A tryptophan stands out at this site: a broad aromatic surface on a target strand, with small glycine and alanine residues close by and several charged side chains around it. The target is a flavin reductase family protein from Actinomycetes, and the binder is a 64-residue miniprotein. Every structure and every change in binding described here is the output of a computer model judging predicted interfaces; nothing has been measured.

Target sequence: MEAPHVLEQHAPQRQPPPRRTPERQLSTQHALEQPALKEREFRNILGRFATGVVLVTAQTPGGPAGMAVNSFTSVSLDPPLVALCAAHTSTTWPAIRATGSFAVTILGGQHADLCRLFSEPGADRFAGRDWARSPSGHPLPADGVAWLECRLSAIHPAGDHELVIASVGEGAVTDTAEPLVFHAGRFRRLAA
Starting binder, the first parent sequence: MIFEFIILEKGENFVKSVLKDEKGDEFPPTLSIDEDKTGEELEKEAREFAERYAKRYLEHLAKQ

Folding the sequences together gives this model.
């Protein structure tokens, strides 16, 4: 099983690059190029770094939208800033980005199936459960560990992703239950 | 819209609470925990947070 560095699974992640004009490409590569890790090897290495998992959600004009992400981290305490990485191939991130506002929920160990649902193409992701609402009206799973309300602050191109910096307004801890963990391409739970 | 602040659980250094709307729908619970604060101090902070939450949510509904 492959270990994606981002939990978005809607678009193909392995495409050979188009061939480039040999002379210009070779001249640039020859000057300073170092061998790069192959994508599969890089994913395997990154999979050894355990992460939590967040659900990123927003109420958009087209309805609720959400995506599971493990490339999430704190950035700053003052001002309070967080970061996440969104793939350029994401079919969900453009709708969330367009709102400029979203919620982030730190998921609990019981949420592996929720993450899989949010990765299924064509799934009705918000049906079949009651969703709580953040102060700004974004959908939240009621049984998460903690949540944050975020506003876009900056977006930086970063290869096949963009790095998203967001400011944090309100947030709260909801439970001290074990978090959902992503490690070695698998959802895991912390031992009690 | 009327909101109800409910204490679900309270101990020496923690308070768990929830906000409900008039339909009885619950919002996510809030766990307030700090070993340097009493349950009374934490309850006051939780109530203040719930008041901001309710105000912000009503402002959201008014924009729809």
């Amino acid at each position: 099983m492959e270990a994606p560095h981002v939990l978005e699974q809607h678009a193909p992640q392995r495409q050979p690059p188009p061939r480039r004009t040999p002379e210009r490409q070779l001249s640039t590569q020859h000057a300073l190029e170092q061998p790069a890790l192959k994508e599969r090897e890089f994913r395997n290495i990154l999979g050894r770094f355990a992460t939590g998992v967040v659900l990123v959600t927003a109420q958009t004009p087209g309805g609720p939208a959400g995506m599971a992400v493990n490339s999430f981290t704190s950035v700053s305490l003052d001002p309070p800033l967080v970061a996440l990485c969104a793939a350029h191939t994401s079919t969900t991130w453009p709708a969330i980005r367009a709102t400029g506002s979203f919620a982030v929920t730190i998921l609990g160990g019981q949420h592996a199936d929720l993450c899989r649902l949010f990765s299924e193409p064509g799934a009705d992701r918000f049906a079949g459960r009651d969703w709580a609402r953040s102060p700004s009206g974004h959908p939240l799973p009621a049984d998460g560990v903690a949540w944050l309300e975020c506003r876009l602050s900056a977006i930086h191109p970063a290869g096949d992703h963009e790095l998203v910096i967001a400011s944090v307004g309100e947030g709260a801890v909801t439970d001290t239950a074990e978090p959902l963990v992503f490690h070695a391409g698998r959802f895991r739970r912390l031992a009690a | 819209m009327i909101f109800e602040f409910i204490i679900l659980e309270k101990g020496e250094n923690f308070v768990k609470s929830v906000l409900k709307d008039e339909k009885g729908d619950e919002f996510p619970p809030t766990l307030s925990i700090d070993e340097d604060k009493t349950g009374e101090e934490l309850e006051k902070e939780a109530r203040e947070f719930a008041e901001r939450y309710a105000k912000r949510y009503l402002e959201h509904l008014a924009k729809q």

The tryptophan is the target's W147. In the starting model, two aromatic residues on the binder's helix, F49 and Y53, rest against it. Further along the helix, R56, Y57 and H60 reach the target's loop at P135 and S136. On the binder's other side, a loop (E26 to P29) and the strand residue L31 run beside target residues A132, V173 and D175. Each candidate below changes two binder residues in the current parent sequence.

## Candidate 1: L31R + F49M

In the parent sequence, L31 pairs backbone to backbone with the target's V173 and lies against V173, D175 and T176. F49 covers the target's W147, G171 and A172. If L31R + F49M were made, would you predict a stronger or a weaker binder?

Much weaker, by prediction, so the parent sequence stays. The model finds no reliable pose, which leaves no new contacts to read. A likely reason is that arginine brings a charge to a spot where leucine offers V173 a greasy surface, while methionine gives up F49's ring. The pair can't be separated.

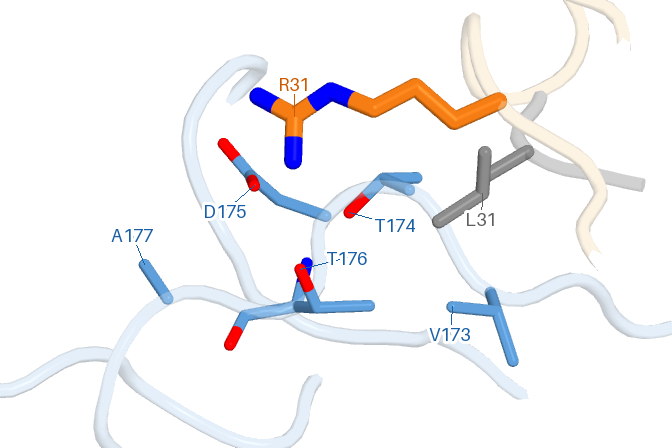
Close-up of L31R laid onto the earlier design's pose, with the old side chain in gray, the new one in orange and target residues, including V173 and D175, in blue. Dashes in these pictures mark polar contacts in a single prediction; the text goes by what most predictions agree on, which may be fewer bonds.

## Candidate 2: Y53F + H60R

Y53's side chain hydrogen-bonds to the backbone of the target's R133, and its ring packs on S134, P135 and W147. H60's side chain bonds to the backbone of S136 and sits against S136 and G137. True or false: Y53F + H60R is predicted to boost the binder's affinity for the target.

False; predicted affinity drops a long way, and the parent sequence is kept. Again there is no trustworthy pose. Y53F removes only a hydroxyl, whereas H60R puts a longer, charged side chain into a snug spot, so crowding by the arginine is a reasonable suspicion, though not an established one.

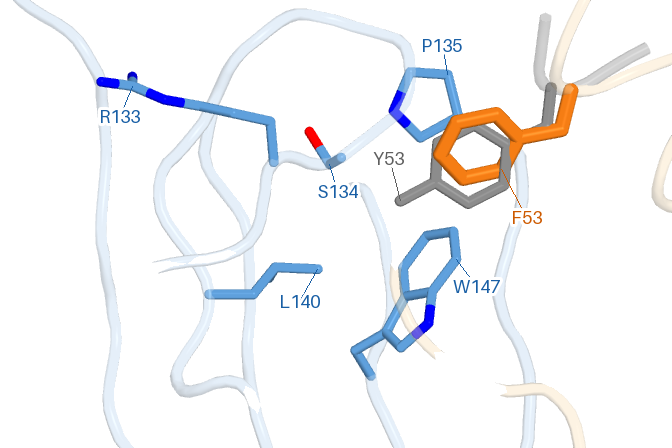
Close-up of Y53F, with the target's R133, S134, P135 and W147 drawn.

## Candidate 3: P28I + F49S

P28, in the binder's loop, touches the target's A132 and L140. F49 is still the phenylalanine resting on W147, G171 and A172. How is the P28I + F49S variant predicted to fare against the parent sequence?

It fares far worse, and the parent sequence stands. No dependable pose comes back. Serine is small and polar, so it probably can't replace the broad aromatic contact with W147. What P28I contributes is unknown.

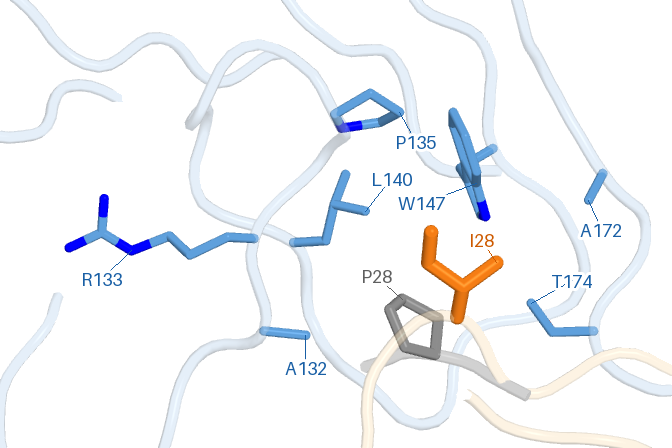
Close-up of P28I laid onto the earlier design's pose, with the target's A132, L140 and W147 among the residues drawn.

## Candidate 4: E26K + Y57H

E26 makes only marginal contact with the target's A132. Y57 packs on R133 and P135 and shares a backbone-to-backbone hydrogen bond with P135. Suppose someone swapped in E26K + Y57H. Would the model call that an upgrade for binding?

Yes, a predicted upgrade, and both changes are carried forward into a new parent sequence. K26 now packs on the target's D130, A132 and A142 and pairs with R133 through the backbone. H57 keeps its backbone bond to P135 and its contact with R133. Elsewhere, the binder's K16 gains a salt bridge to the target's D175, while F27 loses its contact with R133 and P28 its contact with A132. Replacing a negative charge with a positive one near the acidic D130 plausibly helps, but the two changes came together.

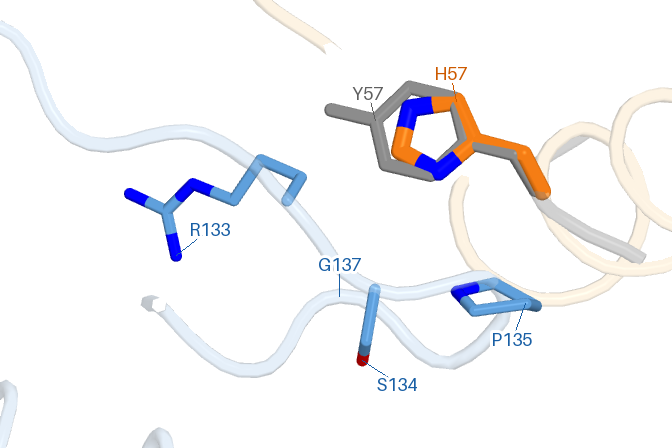
Close-up of Y57H, with the target's R133, S134, P135 and G137 drawn.

## Candidate 5: K16N + K26P

These are the two lysines just described: K16 bridges to the target's D175, and K26 lies along D130, A132 and A142 while pairing with R133. If we swap in K16N + K26P, does the model expect the binder to hold the target any differently?

Yes, it is predicted to lose much of its hold, so the parent sequence remains. No convincing pose emerges. Both changes delete a positive charge near a target acid, which is the likeliest reason.

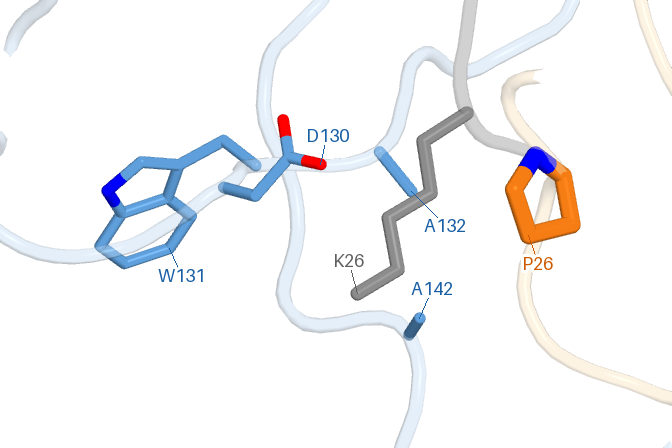
Close-up of K26P laid onto the earlier design's pose, with the target's D130, W131, A132 and A142 drawn.

## Candidate 6: P29W + Y53M

P29 touches the target's T174. Y53 has the contacts given earlier: a bond to R133's backbone and packing on S134, P135 and W147. If P29W + Y53M were made, would you predict a stronger or a weaker binder?

Much weaker, as modelled; the parent sequence holds. W29 actually gains ground, packing on the target's A132, A142 and T174 and bonding to W147 through its own backbone. M53, however, reaches only P135 and E170, and the binder's H60 drops its contact with G137. Losing the aromatic ring beside W147 may cost more than the new tryptophan returns.

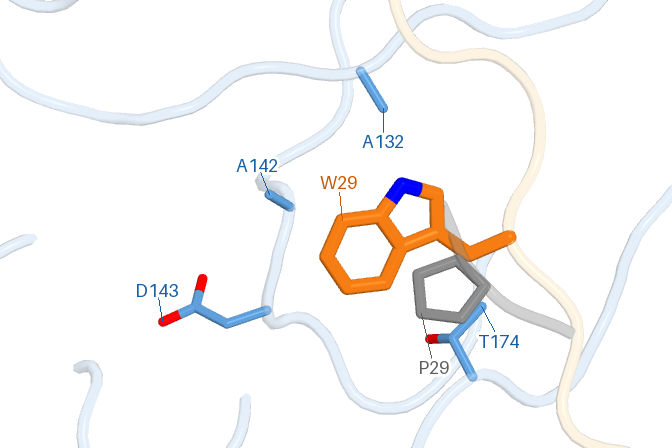
Close-up of P29W, with the target's A132, A142, D143 and T174 drawn.

## Candidate 7: F27Y + T30L

Both residues are peripheral in this parent sequence: F27 grazes the target's A132 and R133, and T30 grazes A172 and V173. True or false: F27Y + T30L is predicted to increase affinity.

False; predicted affinity falls steeply, and the parent sequence is retained. Y27 and L30 graze the same residues as before. H57 gains a side-chain bond to S134's backbone, but the binder's R52 loses its salt bridge to the target's E170. That lost charge pair may contribute, yet the contacts don't really explain so large a drop.

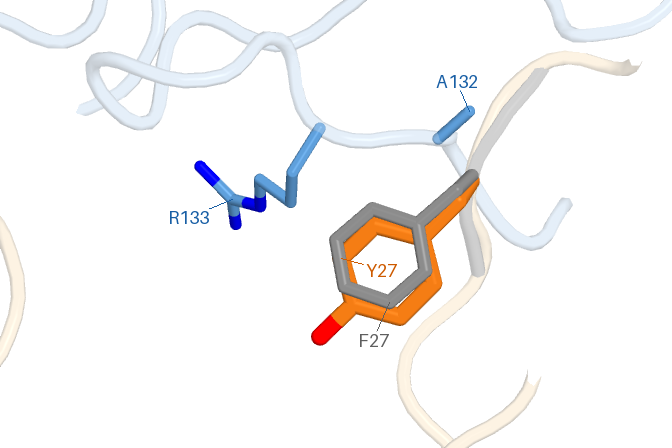
Close-up of F27Y, with the target's A132 and R133 drawn.

## Candidate 8: K26E + T30V

K26 still lies along the target's D130, A132 and A142, paired with R133, and T30 still only grazes A172 and V173. How is K26E + T30V predicted to compare with the parent sequence?

Far worse, so nothing changes in the parent sequence. The model offers no firm pose. K26E returns a negative charge to the neighborhood of the target's D130, where like charges should repel. The part played by T30V stays open.

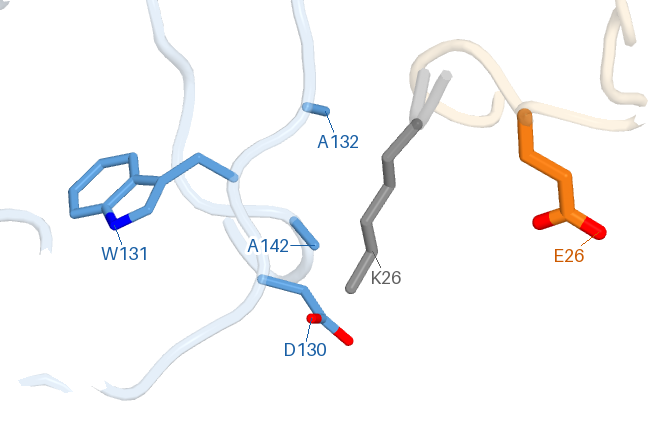
Close-up of K26E, with the target's D130, W131, A132 and A142 drawn.

## Candidate 9: R52K + Y53M

R52 forms a salt bridge with the target's E170, and Y53 has its usual contacts with R133, S134, P135 and W147. Suppose someone swapped in R52K + Y53M. Would the model see an upgrade?

No, a predicted downgrade, and the parent sequence stays. K52 keeps the bridge to E170 and packs on it too. M53 still touches P135 and W147 but loses S134 and the bond to R133. F27 gains S134 and P28 gains A132, while K26 lets go of D130 and A132, and H60 of G137. With the charge pair intact, the missing ring at position 53 is the likelier weakness.

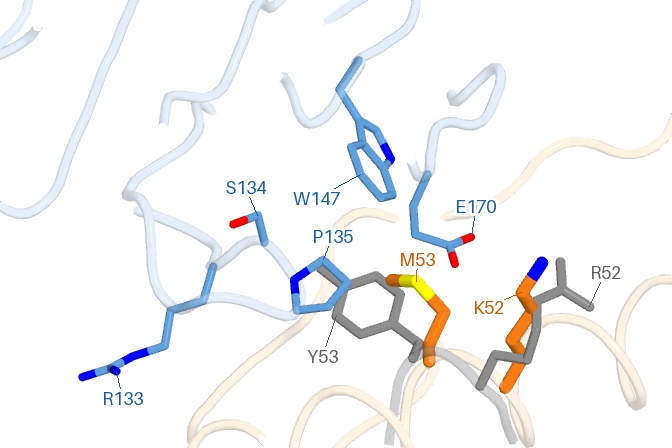
Close-up of Y53M and R52K, with the target's R133, P135, W147 and E170 among the residues drawn.

## Candidate 10: K16R + K26M

K16 bridges to the target's D175; K26 packs on D130, A132 and A142 and pairs with R133. If we swap in K16R + K26M, is the binder expected to hold on any differently?

Yes, its predicted hold is much poorer, and the parent sequence is kept. R16 merely grazes T174, without the bridge to D175. M26 keeps its contact with A132 and the backbone pairing to R133 but no longer touches D130 or A142. Methionine has no charge to offer D130, a probable part of the loss.

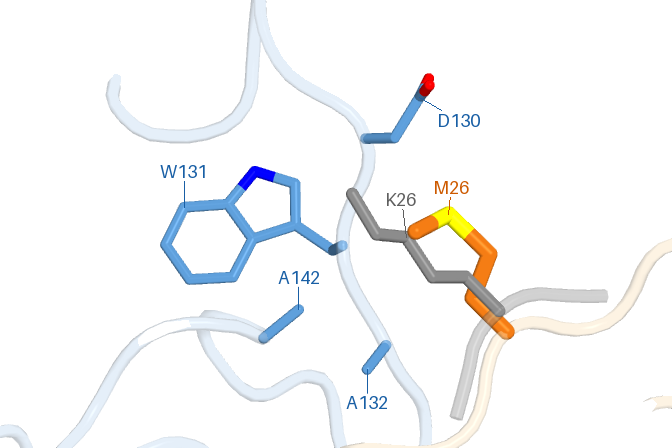
Close-up of K26M, with the target's D130, W131, A132 and A142 drawn.

## Candidate 11: F49W + Y53L

Here both helix residues that rest on the target's W147 change at once. F49 also covers G171 and A172; Y53 also meets R133, S134 and P135. If F49W + Y53L were made, would you predict a stronger or a weaker binder?

Much weaker, by prediction; the parent sequence is unchanged. W49 touches only A172, and L53 only P135, so neither reaches W147. F27 gains S134 and P135, and P28 gains A132, but K26 loses D130 and H60 loses G137. Tryptophan is probably too bulky to settle where phenylalanine did, and leucine has no ring.

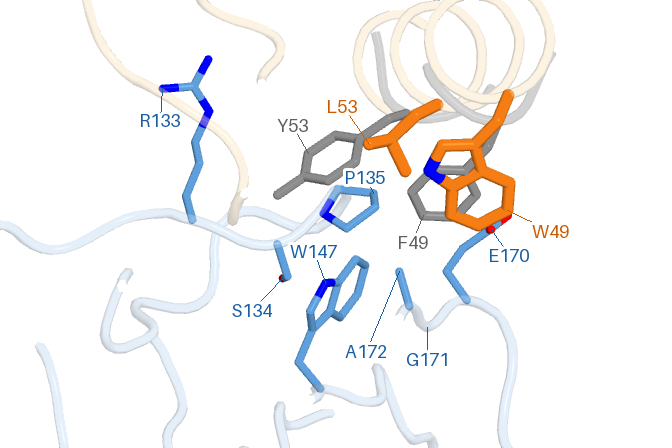
Close-up of F49W and Y53L, with the target's P135, W147, G171 and A172 among the residues drawn.

## Candidate 12: Y53F + R56K

Y53 bonds to R133's backbone and packs on the target's S134, P135 and W147. R56 packs on P135, bonds to S136 and bridges to E149, but sits near the like-charged R151. True or false: Y53F + R56K is predicted to raise affinity.

True, predicted affinity goes up, and both changes enter the new parent sequence. F53 gives up the bond but keeps all three packing contacts; K56 keeps only P135. Elsewhere, K26's side chain bonds to D130's backbone, F27 packs on R133, and H57 packs on P135. The ring at position 53 apparently matters more than its hydroxyl. That also deepens the suspicion about H60R in the second candidate, although the parent sequence differed then.

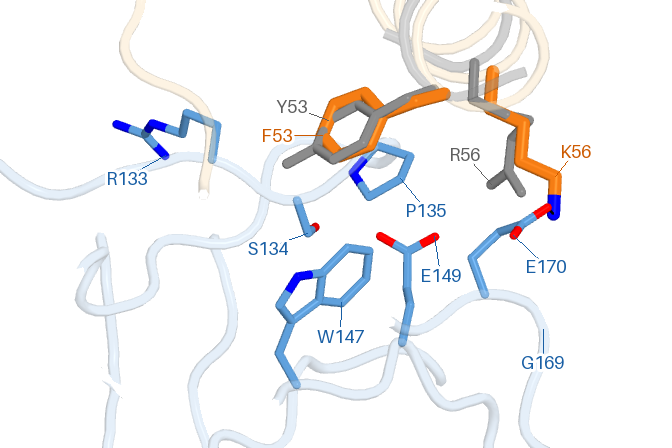
Close-up of Y53F and R56K, with the target's P135, W147, E149 and E170 among the residues drawn.

## Candidate 13: F27A + F49Q

F27 now packs on the target's R133, and F49 on W147, G171 and A172. How is F27A + F49Q predicted to fare against the parent sequence?

Far worse, leaving the parent sequence in place. No solid pose is found. Both changes remove an aromatic ring from the interface, which probably accounts for much of it.

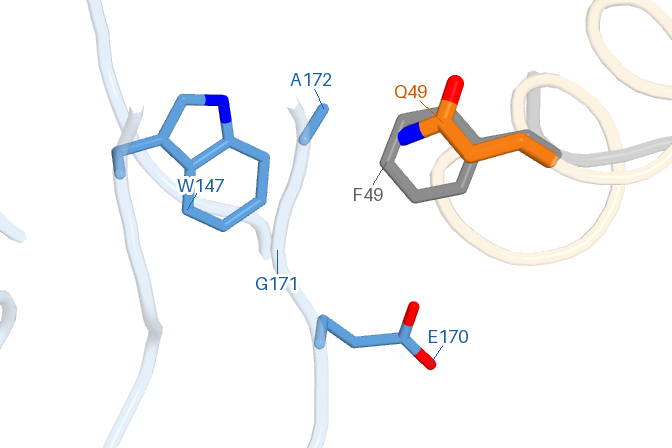
Close-up of F49Q, with the target's W147, E170, G171 and A172 drawn.

## Candidate 14: L31Y + F49L

L31 pairs with V173's backbone and packs on the target's V173, T174, D175 and T176; F49 has the same contacts as before. Suppose someone swapped in L31Y + F49L. Is that a predicted upgrade?

No, a steep predicted downgrade, so the parent sequence stays. Y31 keeps the backbone pairing and loses only D175. L49 merely grazes E170 and A172. F27 gains S134 and P135, and P28 gains A132, but K26 loses its contacts with D130, and P29 loses A142. The larger visible loss is at position 49, where leucine lacks a ring to lay on W147.

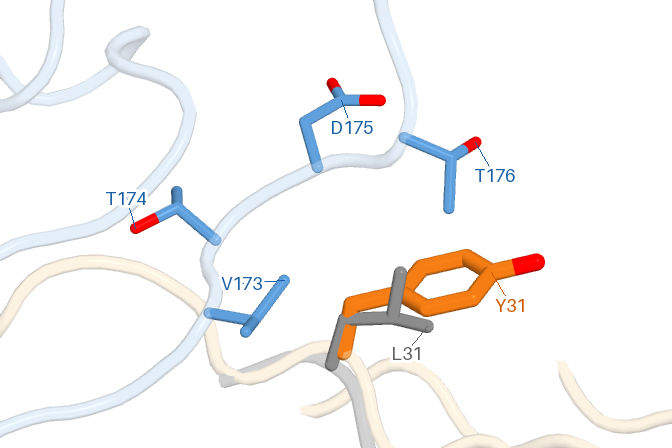
Close-up of L31Y, with the target's V173, T174, D175 and T176 drawn.

## Candidate 15: F27Q + L31T

F27 packs on the target's R133, and L31 has the strand contacts just listed. If we swap in F27Q + L31T, does the model expect a different hold on the target?

Yes, a far weaker one, and the parent sequence survives. There is no reliable pose to inspect. Both changes trade a greasy side chain for a polar one, which likely costs packing.

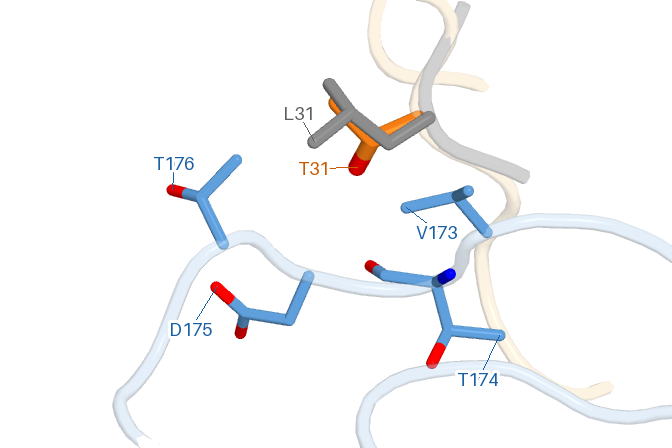
Close-up of L31T laid onto the earlier design's pose, with the target's V173, T174, D175 and T176 drawn.

## Candidate 16: H57Y + H60N

H57 packs on the target's P135 and its side chain bonds to P135's backbone. H60 bonds to S136's backbone and packs on S136 and G137. If H57Y + H60N were made, would you predict a stronger binder, a weaker one, or neither?

Neither; the prediction is comparable, and the parent sequence is kept. Y57 still packs on P135, now with a backbone-to-backbone bond. N60 keeps its bond and contact at S136 but loses G137. Both replacements can still hydrogen-bond, which fits the even result.

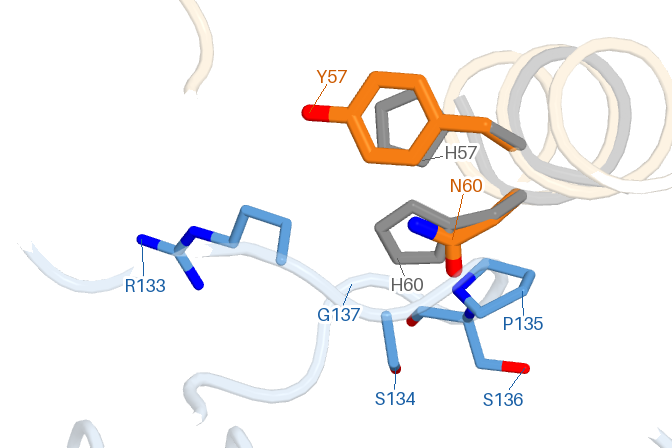
Close-up of H57Y and H60N, with the target's R133, P135, S136 and G137 among the residues drawn.

## What this target wants

The best design overall is the parent sequence left standing, which carries E26K, Y57H, Y53F and R56K. It is predicted to be far better than the start.

Final binder: MIFEFIILEKGENFVKSVLKDEKGDKFPPTLSIDEDKTGEELEKEAREFAERFAKKHLEHLAKQ

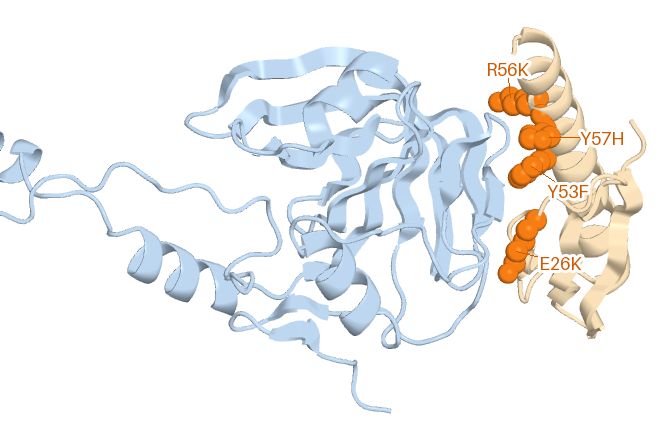
The whole final complex, target in pale blue and binder in pale orange, with the side chains that differ from the start as orange spheres.

The predictions favor an aromatic pair on the helix against the target's W147. At position 49, phenylalanine outlasts methionine, serine, tryptophan, glutamine and leucine, though each came with a second change. At 53, the ring seems to be what counts: phenylalanine is carried forward, while methionine and leucine appear only in losing pairs.

Near the target's acids, positive charge is favored. Lysine at 26 suits D130 better than glutamate, proline or methionine appears to, and lysine at 16 can bridge to D175. R52 pairs with E170, and lysine can make that bridge too.

On the strand, keep leucine at 31; arginine, tyrosine and threonine all sit in losing pairs. Phenylalanine at 27 is also the safer choice, though its role is less clear. Positions 57 and 60 look more tolerant: histidine or tyrosine serves at 57, histidine or asparagine at 60, while arginine at 60 is suspect. Changes at P28, P29 and T30 never won, but their partners may be to blame.